Mutational analysis of a nanobody designed against a G domain-containing protein

The target was a G domain-containing protein from Halobacteroidaceae, with the sequence: MTSAILIGQPNVGKTSFLINFAQYLGVGELKLLVKRPAGFTATETYKLDTASQYLTSFNSHTTKELQSIKLKLPVGKQDKVMHLVDTCGLVSGIHSKQETRQAMSQTLQQIFNSQIVLHMIDLSKLDLEEGLEKIDQELYNFLNLKTGYSILANKVDLDTQGQSLKLLHDLVDENIVFPISALYQQGFVEVKSFLLKNI

The starting nanobody, numbered sequentially along its chain, was: QVQLVESGGGLVQAGGSLRLSCAASGYTDSISIVGWFRQAPGKEREGVAAMLPGSGIPLYADSVKGRFTISRDKGKNTVYLQMDSLKPEDTATYYCAAALYGGNWRSNGQWGQGTQVTVSS

Here is the predicted structure of the unmutated complex.
Amino acid sequence: MTSAILIGQPNVGKTSFLINFAQYLGVGELKLLVKRPAGFTATETYKLDTASQYLTSFNSHTTKELQSIKLKLPVGKQDKVMHLVDTCGLVSGIHSKQETRQAMSQTLQQIFNSQIVLHMIDLSKLDLEEGLEKIDQELYNFLNLKTGYSILANKVDLDTQGQSLKLLHDLVDENIVFPISALYQQGFVEVKSFLLKNI
Amino acid sequence: QVQLVESGGGLVQAGGSLRLSCAASGYTDSISIVGWFRQAPGKEREGVAAMLPGSGIPLYADSVKGRFTISRDKGKNTVYLQMDSLKPEDTATYYCAAALYGGNWRSNGQWGQGTQVTVSS
């Protein structure tokens, strides 16, 4: 029953993290929950290499809607699953179209009901004057004391002088920040330990 | 600086009701998401209910949906949690939480001190 959710804005590195973290854990397959044109949802299981190729081109030529990606975590005593959730639909709601408000409500509901929340940000895009983007700041401000919430500060490999990480530590509780590189698999030991502690 | 004060907790028998209040003061124009979390002894802090900014769309944890109702009094900057059909499993310390708007935000989100709810069987 316990699940982990990976959230973040588009292009922060969520898919790369999921694939490379699965490789790091020795997991050979991913499970994709898709919605077919007939409205039927199904679970499709792919070997990791195939899933990586498929996910890279998913938006190009498919009639399926990707609902979530499931990674079975070979950690702890019980079968645990990590779900990838896109937070694109989390915008300030009062100006939003009704569809955007429904997507935001559904995403917040998933976050609200998840025991573990991994919130990925792109450290290379942290603005020196503005800090976090507003949606990320709102999520942090609301969730920072929730047990099992943490920030994955991705692309630490691009922060060669540590300026962005230092800025982030001024904006959020540094004790819940994991500096990582999804691409180069840096910081994955600490993320695994966090998952073990909170499952 | 925003300050949150919870009230309305107490001891109640199973099947009973309580109404929690969260009064916000200070610079409340910056509050976006407001809601309730709870923590039982030996358990992890979990979300209970929240209200989206502007629209006031309510969100509920699955364990309380249909039994709990979140609402806001616009004139008093007060958020309520009406808890009906209470169960012993609802026993916890309840915390009001607020997300704050703004770029270059210098403080963490705001949390109240908590109010105890105990549901006896």
């Amino acid at each position: 029953m316990t699940s982990a959710i990976l959230i973040g804005q588009p292009n922060v590195g969520k898919t790369s993290f999921l694939i490379n973290f699965a490789q790091y854990l020795g997991v050979g397959e991913l499970k994709l929950l898709v919605k077919r044109p007939a409205g039927f949802t199904a679970t499709e299981t792919y070997k990791l290499d195939t899933a990586s190729q498929y996910l890279t081109s998913f938006n190009s030529h498919t009639t399926k809607e990707l609902q979530s990606i499931k990674l079975k975590l070979p950690v702890g005593k019980q079968d645990k699953v990590m779900h990838l959730v896109d937070t694109c639909g989390l915008v300030s709601g009062i100006h939003s179209k009704q569809e955007t408000r429904q997507a935001m409500s559904q995403t917040l509901q998933q976050i609200f009901n998840s025991q573990i929340v991994l919130h990925m940000i792109d450290l290379s895009k942290l603005d020196l004057e503005e800090g976090l983007e507003k949606i990320d700041q709102e999520l942090y401000n609301f969730l920072n004391l929730k047990t099992g919430y943490s920030i994955l500060a991705n692309k630490v490999d691009l922060d060669t002088q540590g300026q962005s990480l230092k800025l982030l530590h001024d904006l959020v509780d540094e004790n819940i920040v994991f500096p990582i590189s999804a691409l180069y698999q840096q910081g994955f030991v600490e993320v695994k330990s966090f998952l073990l502690k909170n499952i | 600086q925003v300050q949150l004060v919870e009230s309305g907790g107490g001891l109640v028998q199973a099947g009973g009701s309580l109404r929690l209040s969260c009064a916000a003061s200070g610079y409340t124009d910056s509050i976006s998401i407001v809601g309730w979390f709870r923590q039982a002894p030996g358990k992890e802090r979990e979300g209970v209910a929240a209200m989206l900014p502007g629209s006031g769309i309510p969100l509920y944890a699955d364990s309380v949906k249909g039994r709990f109702t979140i609402s806001r009094d616009k004139g008093k900057n007060t958020v309520y949690l009406q808890m009906d059909s209470l169960k012993p499993e609802d026993t916890a310390t309840y915390y009001c939480a607020a997300a704050l708007y703004g770029g270059n935000w210098r403080s963490n989100g705001q949390w109240g001190q908590g109010t105890q709810v105990t549901v006896s069987s």

All structures and outcomes described here were predicted by computation, and none was tested experimentally.

1. Of the starting design and its P53I+A99V+L100S+N108S variant, the better predicted binder was, by far, the starting design, which remained the baseline. In the binder's CDR3, A99 had rested against target E138, N141 and F142, while the other mutated residues had only grazed the target. The variant could not be placed reliably, so its contacts offered no explanation.

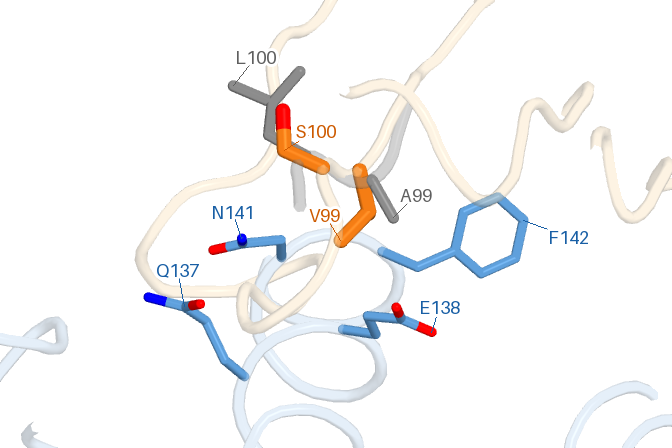
A99V+L100S overlaid on the earlier pose near target E138, N141 and F142, with old side chains gray, new ones orange and target residues blue. The close-ups each come from a single predicted structure, whose polar contacts are dashed; some don't hold up in repeat predictions, and the text doesn't count them.

2. G35I+L52V+A99V, when placed in the baseline, shifted predicted binding very unfavorably. Binder G35 and A99 had both lain beside target F142, and binder L52 had met target M104 and L108. No dependable complex emerged. Branched side chains may have crowded the phenylalanine while the shorter V52 weakened a hydrophobic contact.

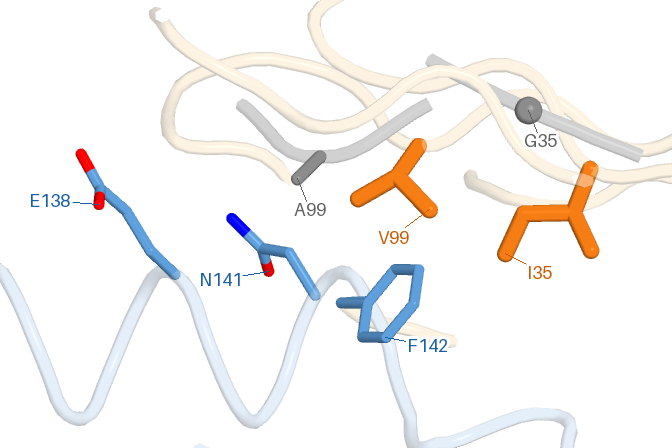
G35I+A99V beside target E138, N141 and F142.

3. As a variant of the baseline, G35K+A50S was predicted to be a much weaker binder. Binder A50 had sat against target F112 and F142, with binder G35 close to the latter. The variant's position was uncertain, but a charge and a hydroxyl would plausibly be costly to bury against these aromatic rings.

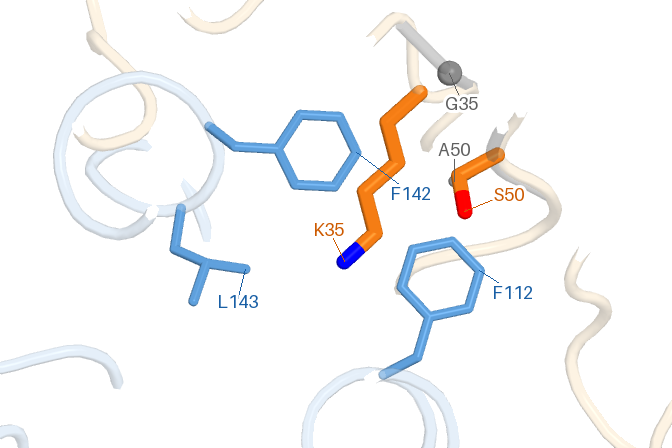
G35K+A50S overlaid on the earlier pose, with target F112, F142 and L143.

4. Against the baseline, L59I+Y101S+N108S was predicted to make the nanobody a better binder, and it became the new baseline. In CDR2, I59 kept the leucine's contacts with target S105 and L108 and added Q109, suggesting that its branching suited this helix. Binder S101 only brushed target E138, where the tyrosine had packed, and binder S108 made no lasting contact. Elsewhere, binder R45 gained packing against target L145, and binder W105 a hydrogen bond to the backbone of target V172. No single mutation could be credited.

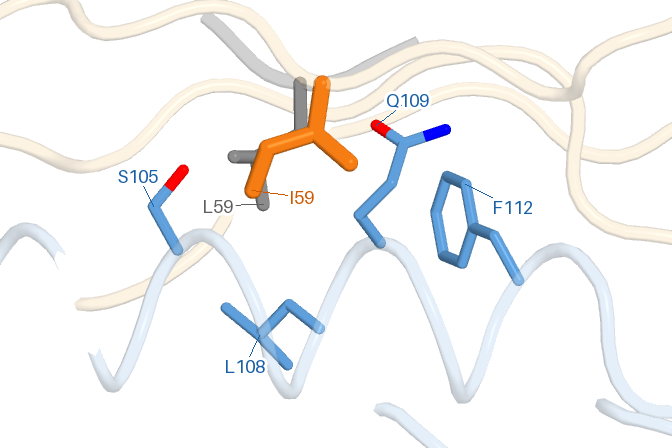
L59I beside target S105, L108, Q109 and F112.

5. The binding prediction for S32T+G35Y+A99L was a large loss. Binder Y35 reached target F112 and F142 and hydrogen-bonded to the latter's backbone, and binder L99 met target N141. However, T32 lacked the serine's hydrogen bond to target E138, the nanobody shifted, and its I33 and F37 lost their packing against target F142. The added bulk seemed to win contacts by displacing established ones.

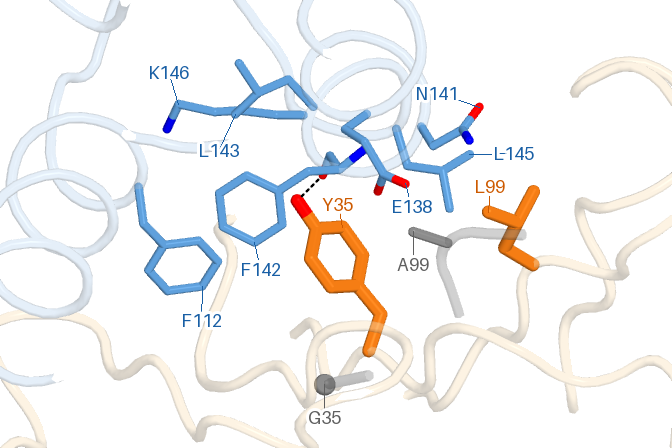
G35Y+A99L near target F112, E138, N141 and F142.

6. Predicted affinity following I33Y+S101H turned out lower. Binder I33 had bridged target L108 and F142, whereas the tyrosine lay against target M104, L108 and I135, perhaps too long for the original niche. Binder H101, like the serine, made only glancing contact. Binder R45 gained a backbone hydrogen bond with target T147, but binder W105 lost one to the backbone of target D170.

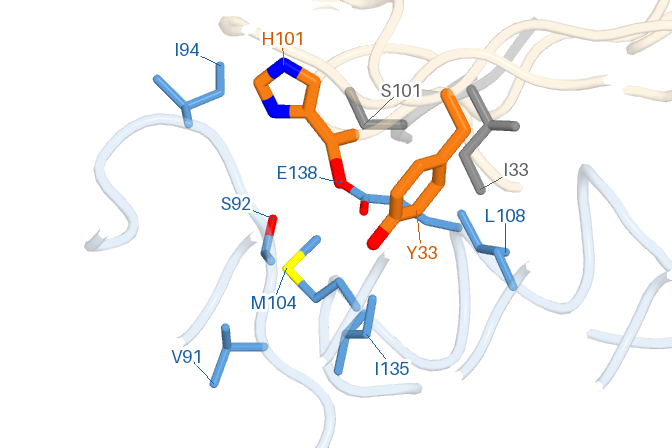
I33Y+S101H near target M104, L108, I135 and E138.

7. Between the baseline and the I57V+A99V variant, the better modelled binder was the baseline. Binder position 57 skimmed target S105 either way. V99 pressed more closely than alanine against target E138, N141 and F142, but hydrogen bonds from the binder's L100 backbone to target N141 and from its W105 to target V172 disappeared. The valine may have pushed the rest of CDR3 out of position.

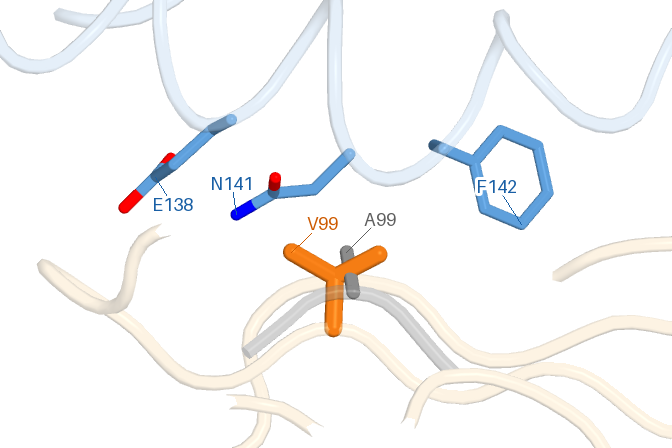
A99V beside target E138, N141 and F142.

8. Introducing I33V+I59L into the baseline shifted computed binding unfavorably. The shorter V33 kept target F142 but lost L108, while L59 left target S105 and extended to F112 and F142. The nanobody moved, giving up the hydrogen bonds from its S32 to target E138 and from its R45 to the backbone of target L145. Shape thus appeared to matter even among similar aliphatic residues.

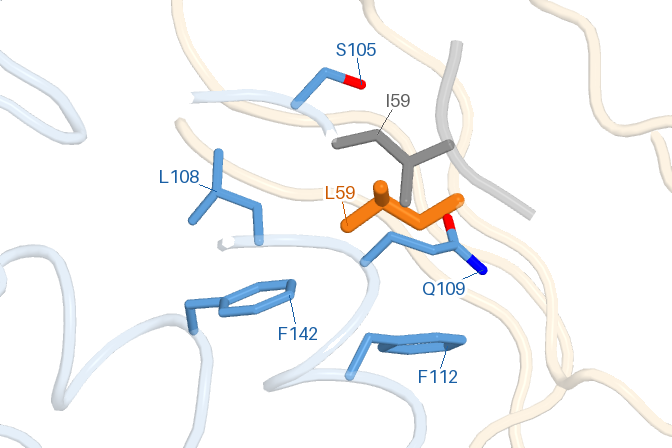
I59L with target S105, L108, Q109, F112 and F142.

9. The S32N+V34I+A97Y+G103S variant was expected to be a far weaker binder than the baseline. Binder S32 had hydrogen-bonded to target E138, and binder A97, and more loosely V34, had adjoined target F142. No trustworthy arrangement was obtained, so crowding of that ring by the much larger Y97 remained only a possible cause.

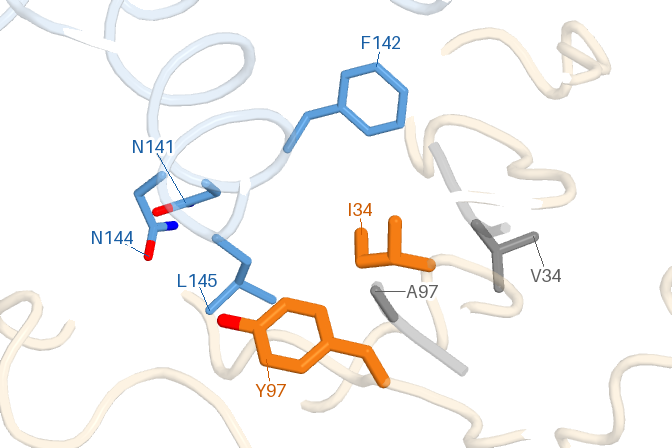
V34I+A97Y near target N141, F142, N144 and L145.

10. Relative to the baseline, I59N+G103S+S108T was predicted to leave the nanobody a much poorer binder. Of the residues replaced, only I59 had steadily engaged the target, at S105, L108 and Q109. The variant found no well-defined binding mode, and putting a polar amide at this packing position was the likeliest reason.

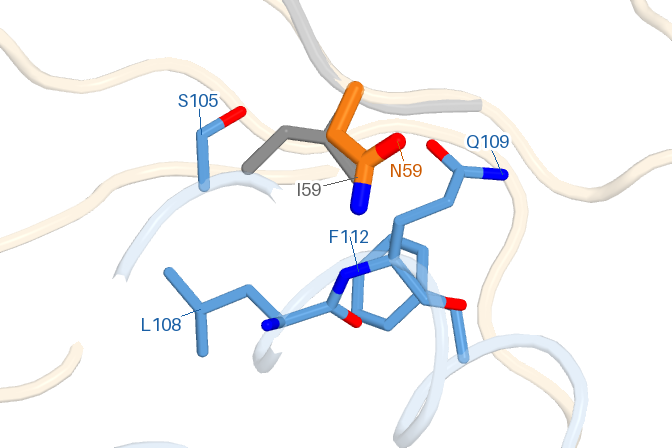
I59N overlaid on the earlier pose, with target S105, L108, Q109 and F112.

11. The binding prediction for I57T+G103E was a gain, and both mutations entered the baseline. Their own contacts did not explain it: T57 skimmed target S105 as isoleucine had, and position 103 still made no stable contact. Elsewhere, binder F37 exchanged target L145 for F112, binder A99 settled against target N141, and binder R45 formed a backbone-to-backbone hydrogen bond with target T147. Binder R45 and L52 each lost some packing.

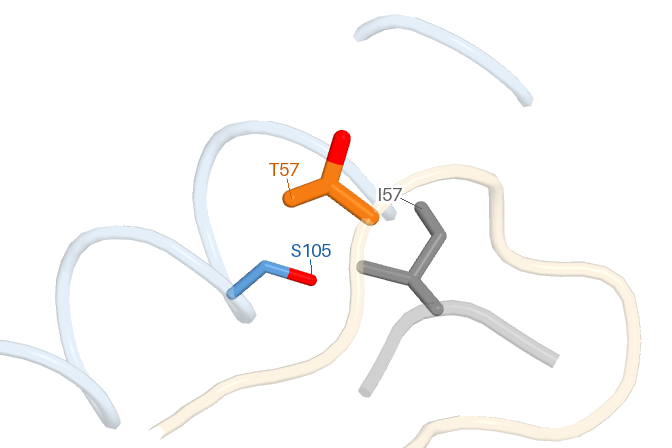
I57T beside target S105.

12. Computed affinity after I33V+S55L+I59L+E103G came out lower. Binder L55 reached target M104, S105 and L108, where serine had only approached R101. However, V33 lost target M104 and L108, and L59 traded target S105 for F142. As in step 8, which shared I33V+I59L, the nanobody shifted and its F37 left target F142, suggesting that this pair of isoleucines helped to seat it.

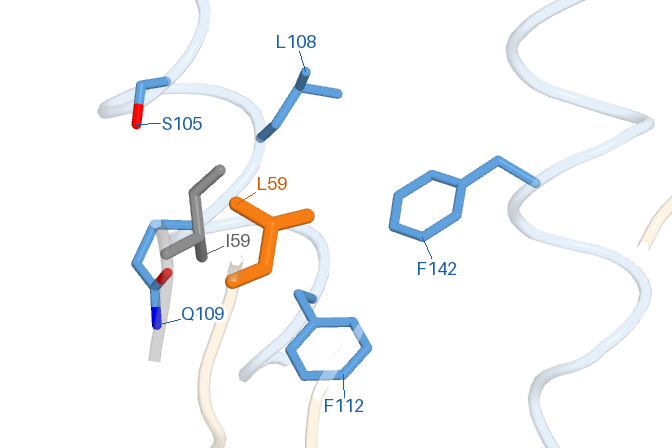
I59L among target S105, L108, Q109, F112 and F142.

13. Of the baseline and the S55D+I59L+E103N+G109S variant, the baseline was predicted to bind better. Binder L59 retained target S105 and L108 but lost the isoleucine's contacts with Q109 and F112, and binder F37 also left target F112. The other mutated positions had little or no contact before or after, which pointed to I59L without isolating it.

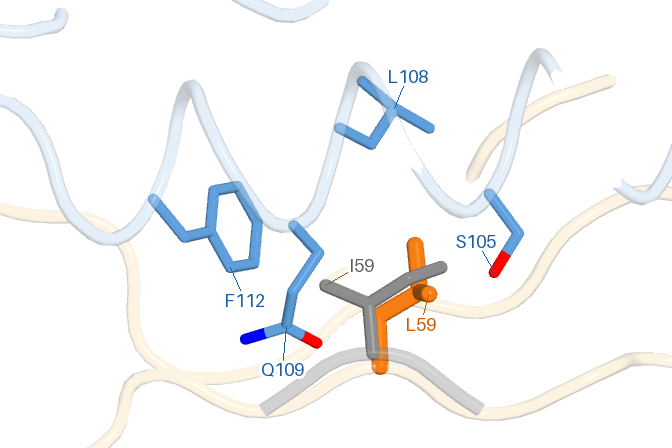
I59L near target S105, L108, Q109 and F112.

14. I33G+G54A+I59N+N104D, placed in the baseline, shifted predicted binding sharply for the worse. Between them, binder I33 and I59 had covered target M104, L108, F112 and F142, whereas binder G54 and N104 were peripheral. The complex could not be modelled with confidence, plausibly because glycine and asparagine could not supply that hydrophobic cover.

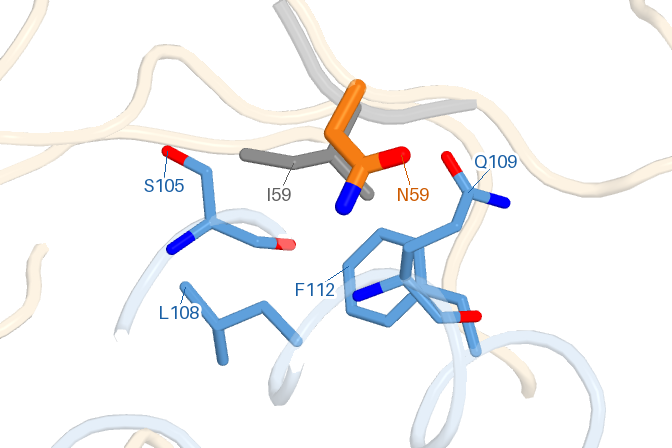
I59N superimposed on the earlier pose, beside target S105, L108, Q109 and F112.

15. As a variant of the baseline, G54D+S55L+A99G+R106K was predicted to be a stronger binder, and it was carried forward. Where glycine and serine had only neared target R101, D54 formed a salt bridge with it and L55 lay along target R101 and Q102. Binder K106 hydrogen-bonded to the backbone of target H169 and rested against D170 and L171, whereas arginine had merely brushed L171. G99 loosened contact with target E138, N141 and F142, and the backbone of binder S32 gained a hydrogen bond to target R101. Complementary charges probably helped, although the contributions were not separated.

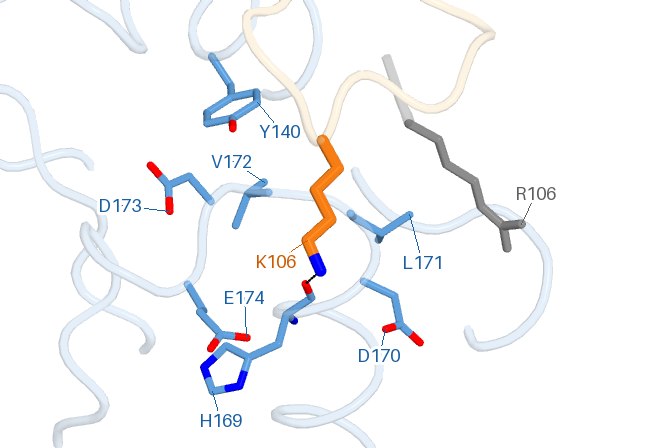
R106K, with the old binder overlaid on the new pose, near target H169, D170 and L171.

16. Against the baseline, G35T+W105P+G109Q was predicted to yield a poorer binder. Each new residue added contacts: T35 with target F112, P105 with target Q137 as well as Y140, and binder Q109 with target L145 and, through a hydrogen bond, N144. Yet binder S32 lost its hydrogen bonds to target R101 and E138, and binder I33 left target L108. As in step 5, a side chain at position 35 may have unseated CDR1.

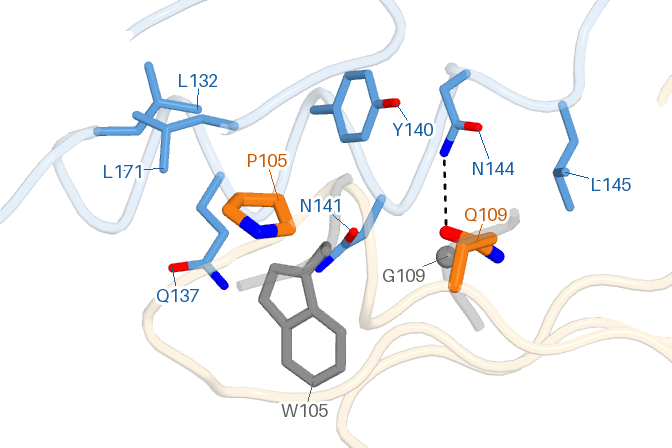
W105P+G109Q near target Q137, Y140, N144 and L145.

The best design was that of step 15, predicted to bind far better than the start through a confidently modelled interface. It carried G54D+S55L+I57T+L59I+A99G+Y101S+G103E+R106K+N108S, giving the sequence: QVQLVESGGGLVQAGGSLRLSCAASGYTDSISIVGWFRQAPGKEREGVAAMLPDLGTPIYADSVKGRFTISRDKGKNTVYLQMDSLKPEDTATYYCAAGLSGENWKSSGQWGQGTQVTVSS

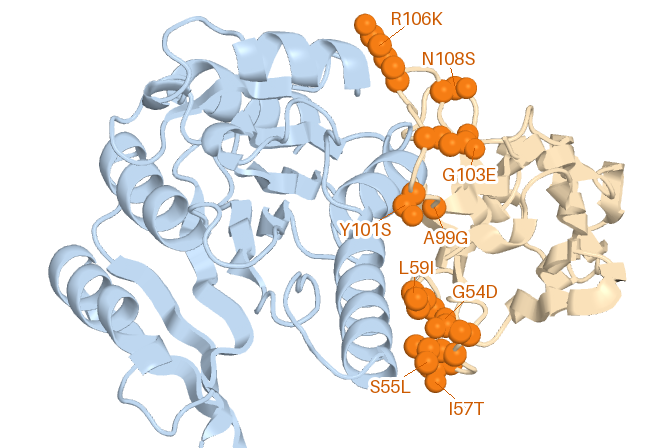
The whole final complex, with the target pale blue, the binder pale orange and side chains that differ from the start as orange spheres.

Overall, the predictions favored a close hydrophobic fit to target M104, L108, F112 and F142, supplied by binder I33, F37, A50, L52 and I59. Isoleucine was preferred at binder positions 33 and 59, and small residues at 35, 50, 97 and 99, around target F142. Hydrogen bonds bordered this core, joining binder S32 to target E138 and binder R45 to target L145 and T147. At the edges, the favored design offered an acidic D54 and an aliphatic L55 to target R101, and a basic K106 to the region around target D170.

Because mutations always came in groups, these preferences remained inferences. The predictions argued against enlarging the binder's small residues near target F142, placing polar or charged groups in the core, and changing the shape of its I33 or I59, since new contacts did not compensate when established ones in the core were displaced.